# What Does MlaC Ask of a Binder? Substitutions in a 76-Residue Minibinder

The target is the putative phospholipid-binding protein MlaC from Alphaproteobacteria.

Target sequence: MLSRRTFLHGGLAASTTLALPGPLLAAAPSKAIDGSAAFIKTLAAQAIDILQPSGSKIEAREAQFRELLSAGFDMPFIARFVLGKYWRKTTPQQRADYQALFTEFILQSYSRRMGGFSGETFTVSGARAAGKKDVLVRTQIDRAGGLAIKAEWRVRPKDGRYRIIDIMVEGVSMAVTQRSEFNAVVRQHGMQGLLQILRARTQNFGVAS

Starting binder sequence: MKEIRVKFKRVYFRAKVLLFLLSGDGEVKKDDDKKEFVFRSPDLTVKIKGNNVDIYSRFPDARRPYRKILRKVLKR

Predicted structure:
């Protein structure tokens, strides 16, 4: 069931219907909203535990962090969303290569921020329904010196499971921005150009640092 | 404890975070006195001085979203 949502898939959290009754509009019921907030709190606490300086080897901590991200993020969904309209034009082998490289790029990008999470605080400040299927969880990371990052996590609850499908950092959707970039690359340089970028972004994978 | 605010420092910190999330890992050099920031990765170099954003890439048209976002962050 592929649907072209002009506004439901653009990262905008608002319902697109005018006539929905209040209770049905809140059909992402308080259980799904509370569950999504709890999911983000738990995921963040686990990430902070992994990122704390410890006696563990760097490779073991990176492996733990990669497992955490893989369990928390819906990587297949995000990879397909980011490729957008070019998904249907790729061969099965191109999809496999792209999904593997995209996943490694994301895991590497987030794990490379493991520069000693100490003294920072992570706060979940609220959560709200986002369309019919999703919840936006508002968070803030406060760092020494008053440097803060505001992020909203788009969570999709389904069958008792929660997965992240987008992050909005300082008001910027990562998935939407990446889609614009990747679509421009594919338009001008084909899938080979996109794979080349992803290989370049992951070429240092496995090197200490 | 997070009471100290330096607008210039915050802007570059935001730019750094966005670049790492969008482009992947890279080297960062900054000079607070000259208000210069350089991010380098295998497929992207971004130089920021004041409100000026220069982007160098093998795929320059694909970087237009980066320029737009960085300019918005710098104006805040």
């Amino acid at each position: 069931m592929l649907s072209r949502r002009t506004f439901l898939h653009g990262g905008l959290a608002a319902s697109t219907t005018l006539a929905l009754p209040g209770p049905l509009l809140a059909a992402a019921p308080s259980k799904a909203i509370d569950g999504s907030a709890a999911f983000i709190k738990t995921l963040a606490a686990q990430a902070i535990d992994i990122l704390q300086p410890s006696g563990s080897k760097i490779e073991a901590r990176e492996a733990q962090f990669r497992e955490l991200l893989s369990a928390g993020f819906d990587m297949p969904f995000i990879a397909r969303f980011v490729l957008g309209k070019y998904w249907r034009k790729t061969t099965p082998q191109q999809r496999a290569d792209y999904q593997a490289l995209f996943t490694e790029f994301i895991l590497q990008s987030y794990s490379r921020r493991m520069g000693g999470f100490s003294g920072e605080t992570f706060t979940v400040s609220g959560a709200r329904a986002a369309g019919k299927k999703d919840v936006l969880v508002r968070t803030q990371i406060d760092r020494a010196g008053g440097l803060a990052i505001k992020a909203e996590w788009r969570v999709r609850p389904k069958d008792g499971r929660y997965r992240i499908i987008d992050i909005m950092v300082e008001g910027v959707s990562m998935a939407v921005t990446q889609r614009s970039e990747f679509n421009a690359v594919v338009r001008q340089h084909g899938m080979q150009g996109l794979l080349q970028i992803l290989r370049a972004r992951t070429q240092n994978f496995g090197v200490a640092s | 404890m997070k009471e100290i605010r330096v607008k210039f420092k915050r802007v570059y910190f935001r730019a750094k975070v966005l670049l790492f999330l969008l482009s992947g890992d890279g080297e960062v050099k900054k000079d607070d006195d000259k208000k210069e920031f350089v991010f380098r990765s295998p497929d992207l170099t971004v130089k920021i001085k004041g409100n000026n954003v220069d982007i160098y890439s093998r795929f320059p048209d694909a970087r237009r979203p980066y320029r737009k976002i960085l300019r918005k962050v710098l104006k805040r």

Every structure and every ranking below is a structure prediction model's view of the interface; none of it is a laboratory result.

## V17→T

Q: Each design here is made on the parent sequence, meaning the best one so far, which for now is the starting binder. V17 sits in the binder's first helix, with its side chain against I149 on a strand of the target. Threonine is almost the same size as valine but carries a hydroxyl group. What happens when V17→T puts that polar group against I149?

A: The design ranks far worse, and the parent sequence stays as it is. The model no longer settles on a way to dock the binder, so there are no new contacts to read. Since size hardly changes, the likely problem is polarity: a hydroxyl is a poor partner for the purely hydrophobic I149.

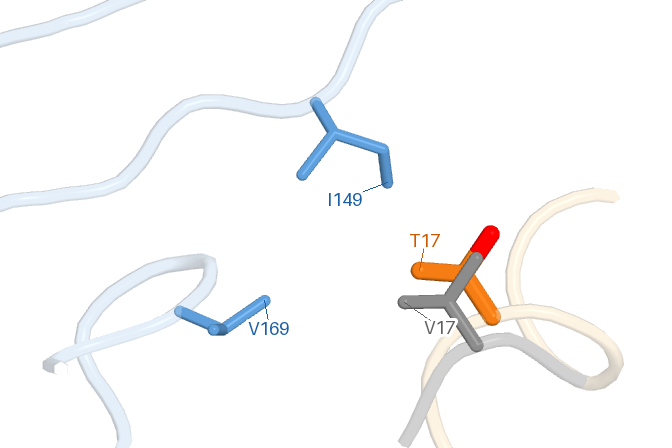
V17→T laid onto the earlier design's pose, with the old side chain in gray, the new one in orange and the target's I149 and V169 in blue. Throughout, dashed lines are the polar contacts of just the one model drawn; the text goes by what most predictions agree on, which may be fewer bonds.

## L21→D

Q: L21, also in the first helix, reaches three target residues: Y110, V169 and M174. The substitution L21→D replaces a hydrophobic side chain with a shorter, negatively charged one. How does the target's pocket take a charge?

A: Far worse than the parent sequence, which is kept. The prediction gives no trustworthy placement for D21. The probable reason is charge, since an aspartate among mostly hydrophobic neighbors gives up its contact with water and gains little in return.

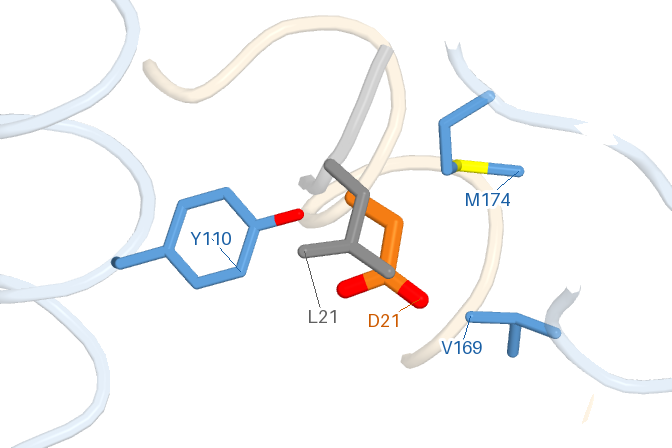
L21→D laid onto the earlier design's pose, with the target's Y110, V169 and M174.

## Y66→Q

Q: Y66 lies in the binder's second helix, where it both packs against the target's E181 and hydrogen-bonds to it. Glutamine can also form hydrogen bonds, but it has no aromatic ring. Is Y66→Q a fair exchange?

A: It ranks far worse, so Y66 remains. No dependable interface is modelled for the variant. Because glutamine keeps the ability to hydrogen-bond, the loss more likely comes from the missing bulk and aromatic surface of tyrosine.

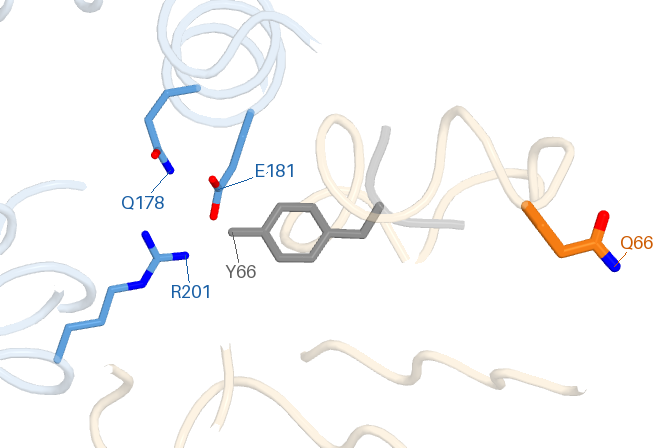
Y66→Q laid onto the earlier design's pose, with the target's Q178, E181 and R201.

## F59→L

Q: F59 is in a loop of the binder and rests on H189 and I197, both on target helices. With F59→L the side chain stays hydrophobic but loses its flat ring. Does any greasy residue serve here?

A: Apparently not: this design ranks far worse, and the parent sequence is unchanged. The model cannot place it with confidence. Leucine is still hydrophobic, so what is missing is probably the larger aromatic surface that phenylalanine offers to H189 and I197.

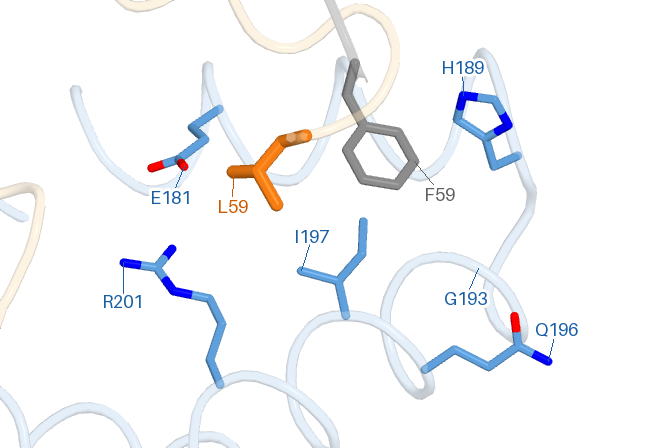
F59→L beside the target's E181, H189, G193, Q196, I197 and R201.

## L21→P

Q: Back to L21, the first-helix residue against the target's Y110, V169 and M174. Proline is uncharged and fairly hydrophobic, but its ring closes back onto the backbone. What does L21→P do in the middle of a helix?

A: The ranking falls far below the parent sequence, which carries on as before. Again no reliable docking emerges. Proline fits badly inside a helix, and it is also smaller than leucine, so both the helix and the packing may suffer.

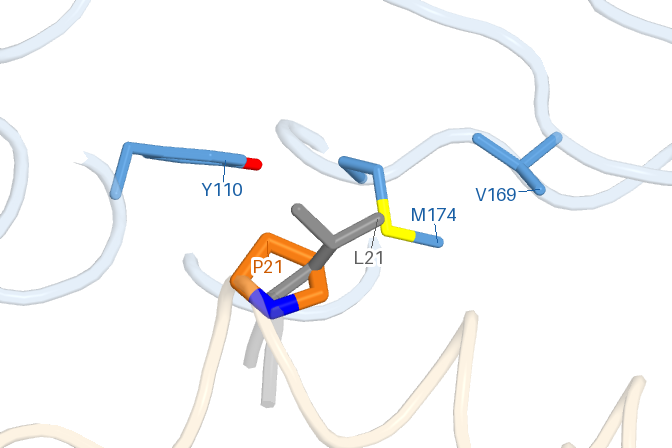
L21→P beside the target's Y110, V169 and M174.

## D43→G

Q: D43, in a binder loop, forms a salt bridge with the target's R201. The substitution D43→G removes the side chain altogether, and the negative charge with it. How much rests on this one ion pair?

A: A great deal, by this prediction: the design ranks far worse and D43 is retained. The variant's pose is too uncertain to interpret. Glycine has nothing with which to answer the positive charge of R201, and that is the likeliest cause.

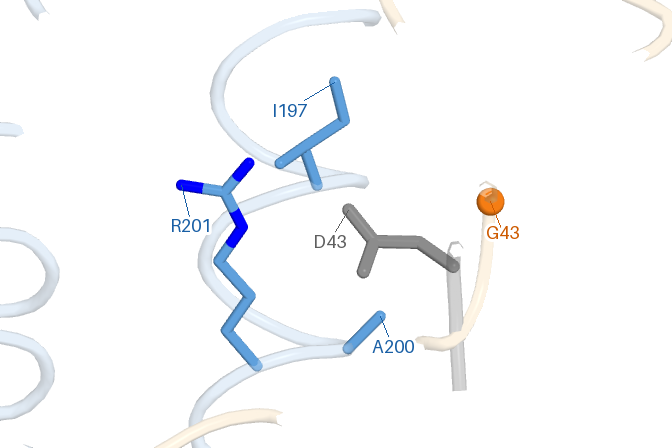
D43→G laid onto the earlier design's pose, with the target's I197, A200 and R201.

## L22→V

Q: L22 in the first helix packs against the target's M174 and T177, while its backbone hydrogen-bonds to Q178 and R201. L22→V keeps the side chain hydrophobic but makes it smaller. Is greasiness enough?

A: The design ranks far worse, and the parent sequence keeps L22. The model finds no settled arrangement. Valine is as nonpolar as the site could ask, so the fault probably lies in its size and shape, which fill the space beside M174 and T177 differently.

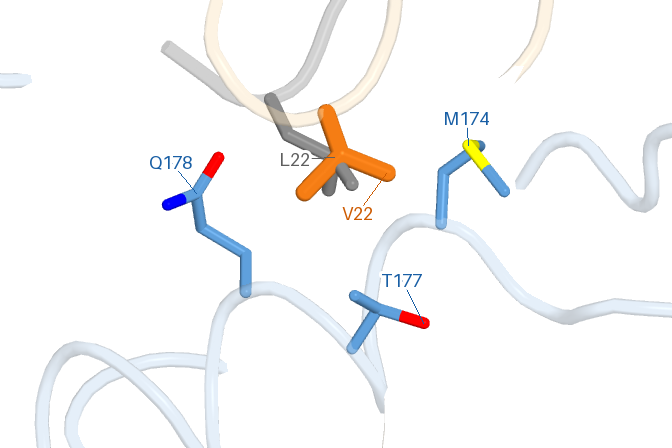
L22→V beside the target's M174, T177 and Q178.

## F20→H

Q: F20, in the first helix, packs against R113 on a target helix. Histidine is also aromatic, but it is polar and can hydrogen-bond, which phenylalanine's side chain cannot. How does F20→H sit beside an arginine?

A: It ranks far better and becomes the new parent sequence, so H20 is carried forward. H20 still packs on R113. Elsewhere, L18 now reaches M174, F59 reaches G193 and P65 reaches E181. A polar aromatic ring probably suits the charged R113 better than a purely hydrophobic one, though the contact at this position looks much the same as before.

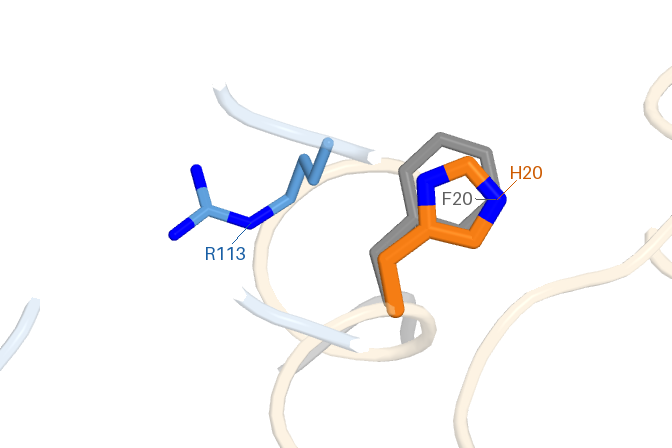
F20→H beside the target's R113.

## F59→Q

Q: In the new parent sequence, F59 touches V185, H189, G193 and I197 of the target. Glutamine is polar and has no ring. What becomes of this loop position under F59→Q?

A: The design ranks far worse, and F59 stays. The prediction offers no firm pose. Glutamine lacks both the hydrophobicity and the aromatic ring; F59→L kept the first and lost the second, yet fared no better, so the ring itself seems to matter.

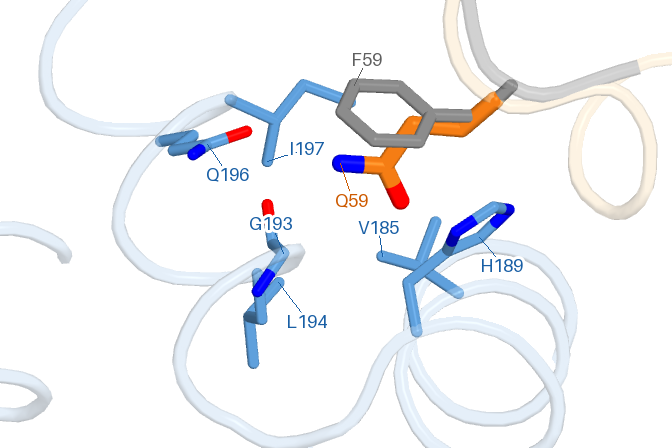
F59→Q laid onto the earlier design's pose, with the target's V185, H189, G193, L194, Q196 and I197.

## L18→I

Q: L18 in the first helix packs on the target's V169 and M174. Isoleucine has the same number of atoms and is just as hydrophobic; only the branching differs. Can L18→I make a difference?

A: A large one: it ranks far worse, and L18 is kept. No clear interface is modelled. With size and polarity matched, the shape of the side chain is the natural suspect, but the missing contacts leave that unproven.

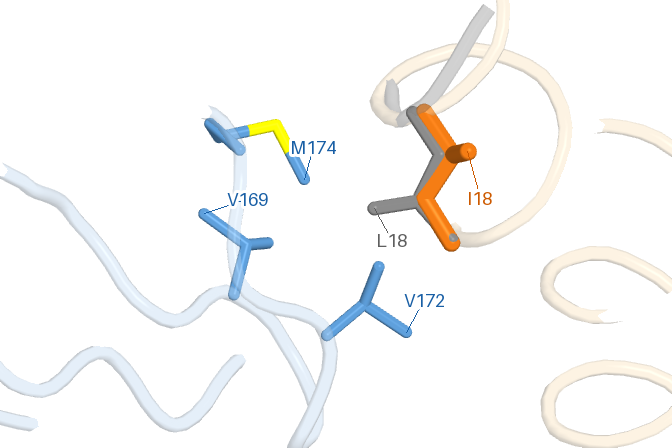
L18→I laid onto the earlier design's pose, with the target's V169, V172 and M174.

## L22→I

Q: L22 now packs on M174, T177 and Q178, and its backbone still hydrogen-bonds to Q178 and R201. Valine was smaller than leucine; isoleucine is not. Does L22→I hold the site?

A: No, it ranks far worse, and the parent sequence stands. This time there is a pose to examine, and it has shifted: I22 keeps no steady contact with the target, F59 loses H189 and G193, and P65 loses E181. Since isoleucine matches leucine in size, the shape of the side chain probably matters here as well as its bulk.

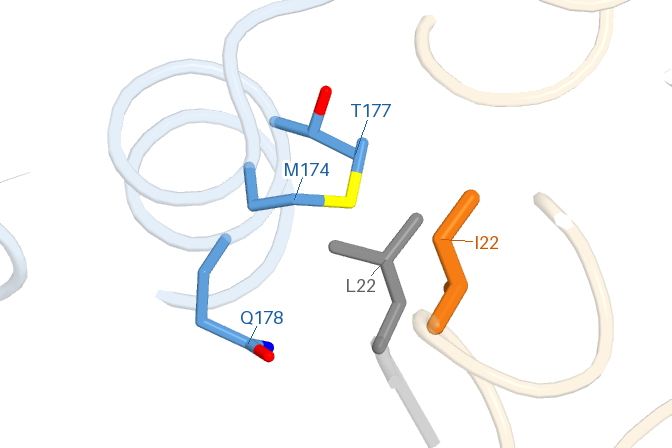
L22→I beside the target's M174, T177 and Q178.

## V17→W

Q: V17 still rests on the target's I149. Threonine tested polarity at this position; V17→W tests bulk, since tryptophan is aromatic and far larger than valine. Is there room?

A: The design ranks far worse, so V17 remains. The model reaches no confident docking. Tryptophan is probably too large for a place where a small side chain lies against I149.

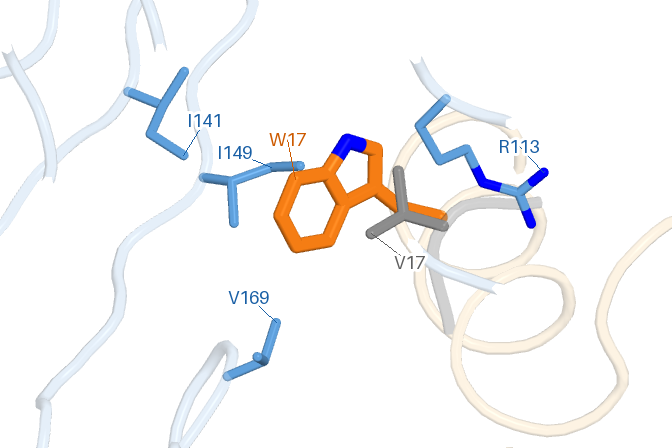
V17→W beside the target's R113, I141, I149 and V169.

## Y12→F

Q: Y12 is in the first helix but has no steady contact with the target. Y12→F removes only its hydroxyl group. Can a residue that does not touch the target change the ranking?

A: It can: the design ranks better, and F12 joins H20 in the new parent sequence. F12 has no steady target contact either, so the contacts do not explain the gain. An effect within the binder itself is possible, but nothing here shows one.

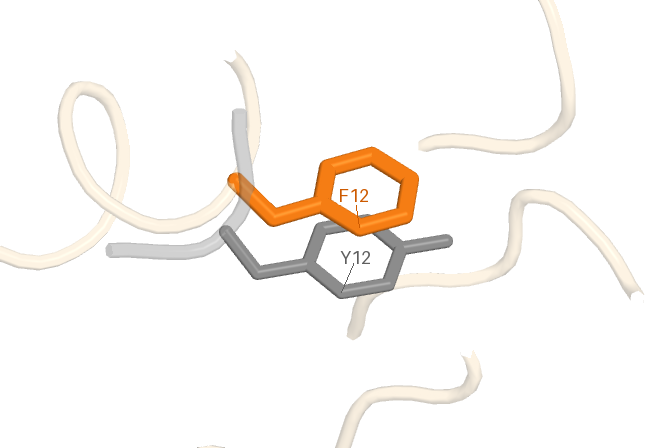
Y12→F, with no target residue close enough to be drawn.

## R58→S

Q: R58, in the loop next to F59, makes only a slight contact with the target's Q196. R58→S swaps a long, positively charged side chain for a short, neutral one. Is the arginine needed?

A: The design ranks about the same, and the parent sequence keeps R58. S58 has no steady contact with the target. The arginine was contributing little at the interface, so little is lost without it.

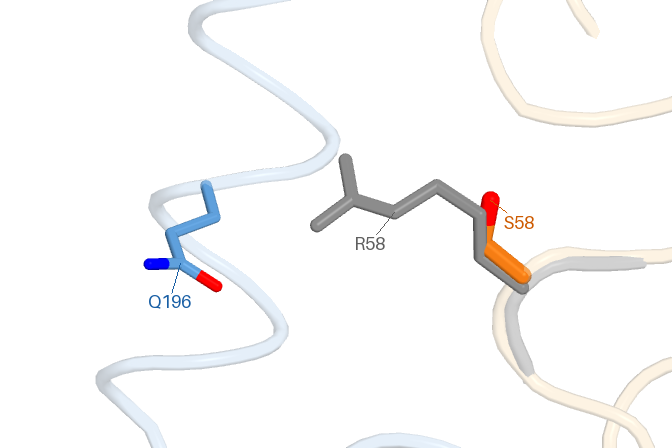
R58→S beside the target's Q196.

## D61→Y

Q: D61, in the second helix, packs against the target's Q188. Tyrosine is larger and aromatic, and it can still hydrogen-bond. What does D61→Y gain, and at what cost?

A: It ranks far worse, and D61 stays, even though Y61 itself gains contacts: it packs on A184 and Q188 and hydrogen-bonds to Q188. The whole pose shifts, however. K9 loses L147, and R14 loses its packing and salt bridge with E170, while R10 picks up L147, F13 picks up E120 and R14 picks up I149. The bulk of tyrosine probably pushes the binder out of its better placement.

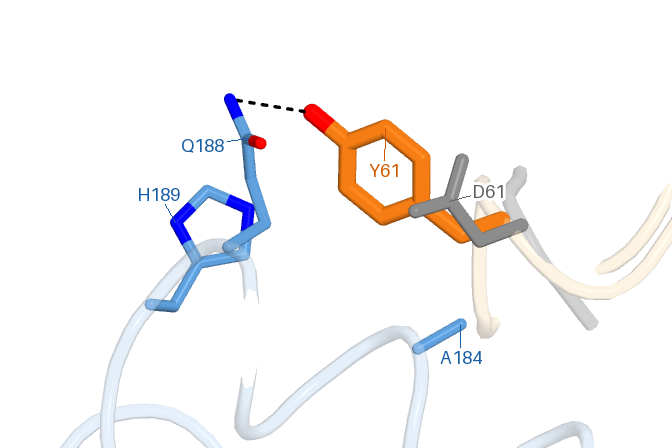
D61→Y with the old binder laid onto the new pose, beside the target's A184, Q188 and H189.

## R58→F

Q: R58 and its slight contact with Q196 come up once more. Serine was small and polar; R58→F brings in a large, hydrophobic ring. Does this loop position accept it?

A: The design ranks far worse, and the parent sequence is unchanged. No pose can be relied on. Serine also removed the positive charge without harm, so the loss of charge is an unlikely cause; a bulky hydrophobic group beside the polar Q196 is a likelier one.

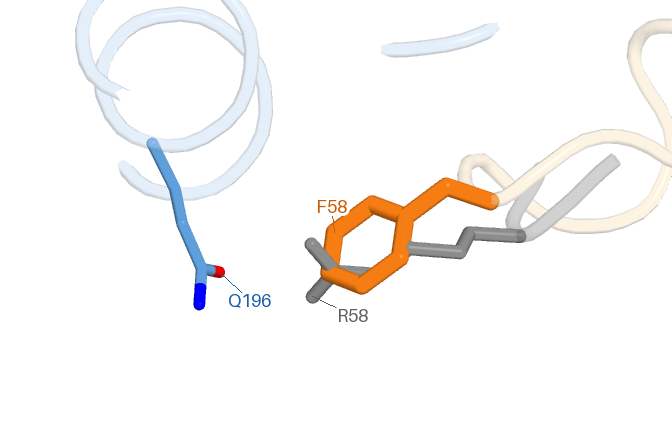
R58→F laid onto the earlier design's pose, with the target's Q196.

## The best design: F20→H + Y12→F

The best design carries two substitutions, F20→H and Y12→F, and ranks far better than the starting binder. In its confidently predicted interface, H20 both packs on and hydrogen-bonds to the target's R113.

Final binder sequence: MKEIRVKFKRVFFRAKVLLHLLSGDGEVKKDDDKKEFVFRSPDLTVKIKGNNVDIYSRFPDARRPYRKILRKVLKR

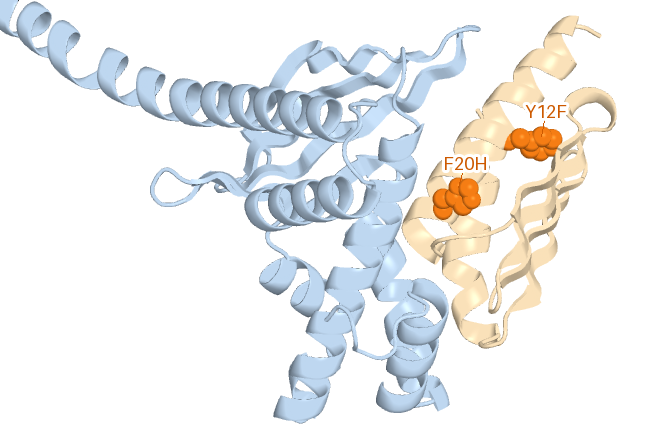
The whole final complex, with the target in pale blue, the binder in pale orange and the side chains that differ from the start as orange spheres.

## What this target wants from a binder

The predictions favor a first helix with a closely fitted hydrophobic face. Position 17 calls for something small and nonpolar against I149: both a hydroxyl and a large ring rank far worse. Positions 18, 21 and 22 favor leucine, facing V169, M174 and their neighbors. Close relatives fail at 18 and 22, so shape seems to count as well as greasiness, while position 21 tolerates neither a charge nor a proline.

Beside R113, position 20 favors histidine over phenylalanine. Position 59 wants an aromatic ring against H189 and I197, and position 66 favors tyrosine over glutamine at E181. At position 43, aspartate answers the positive charge of R201, and glycine cannot.

Position 61 is better left as aspartate than filled with tyrosine, a reminder that extra local contacts do not make up for a displaced binder. Position 58 matters little so long as it is not given a large hydrophobic group. Phenylalanine at position 12 helps for reasons the contacts do not reveal.

Other modelled contacts, such as the salt bridges from R14 to E170 and from D25 to R112, look sensible to keep, but no substitution tests them.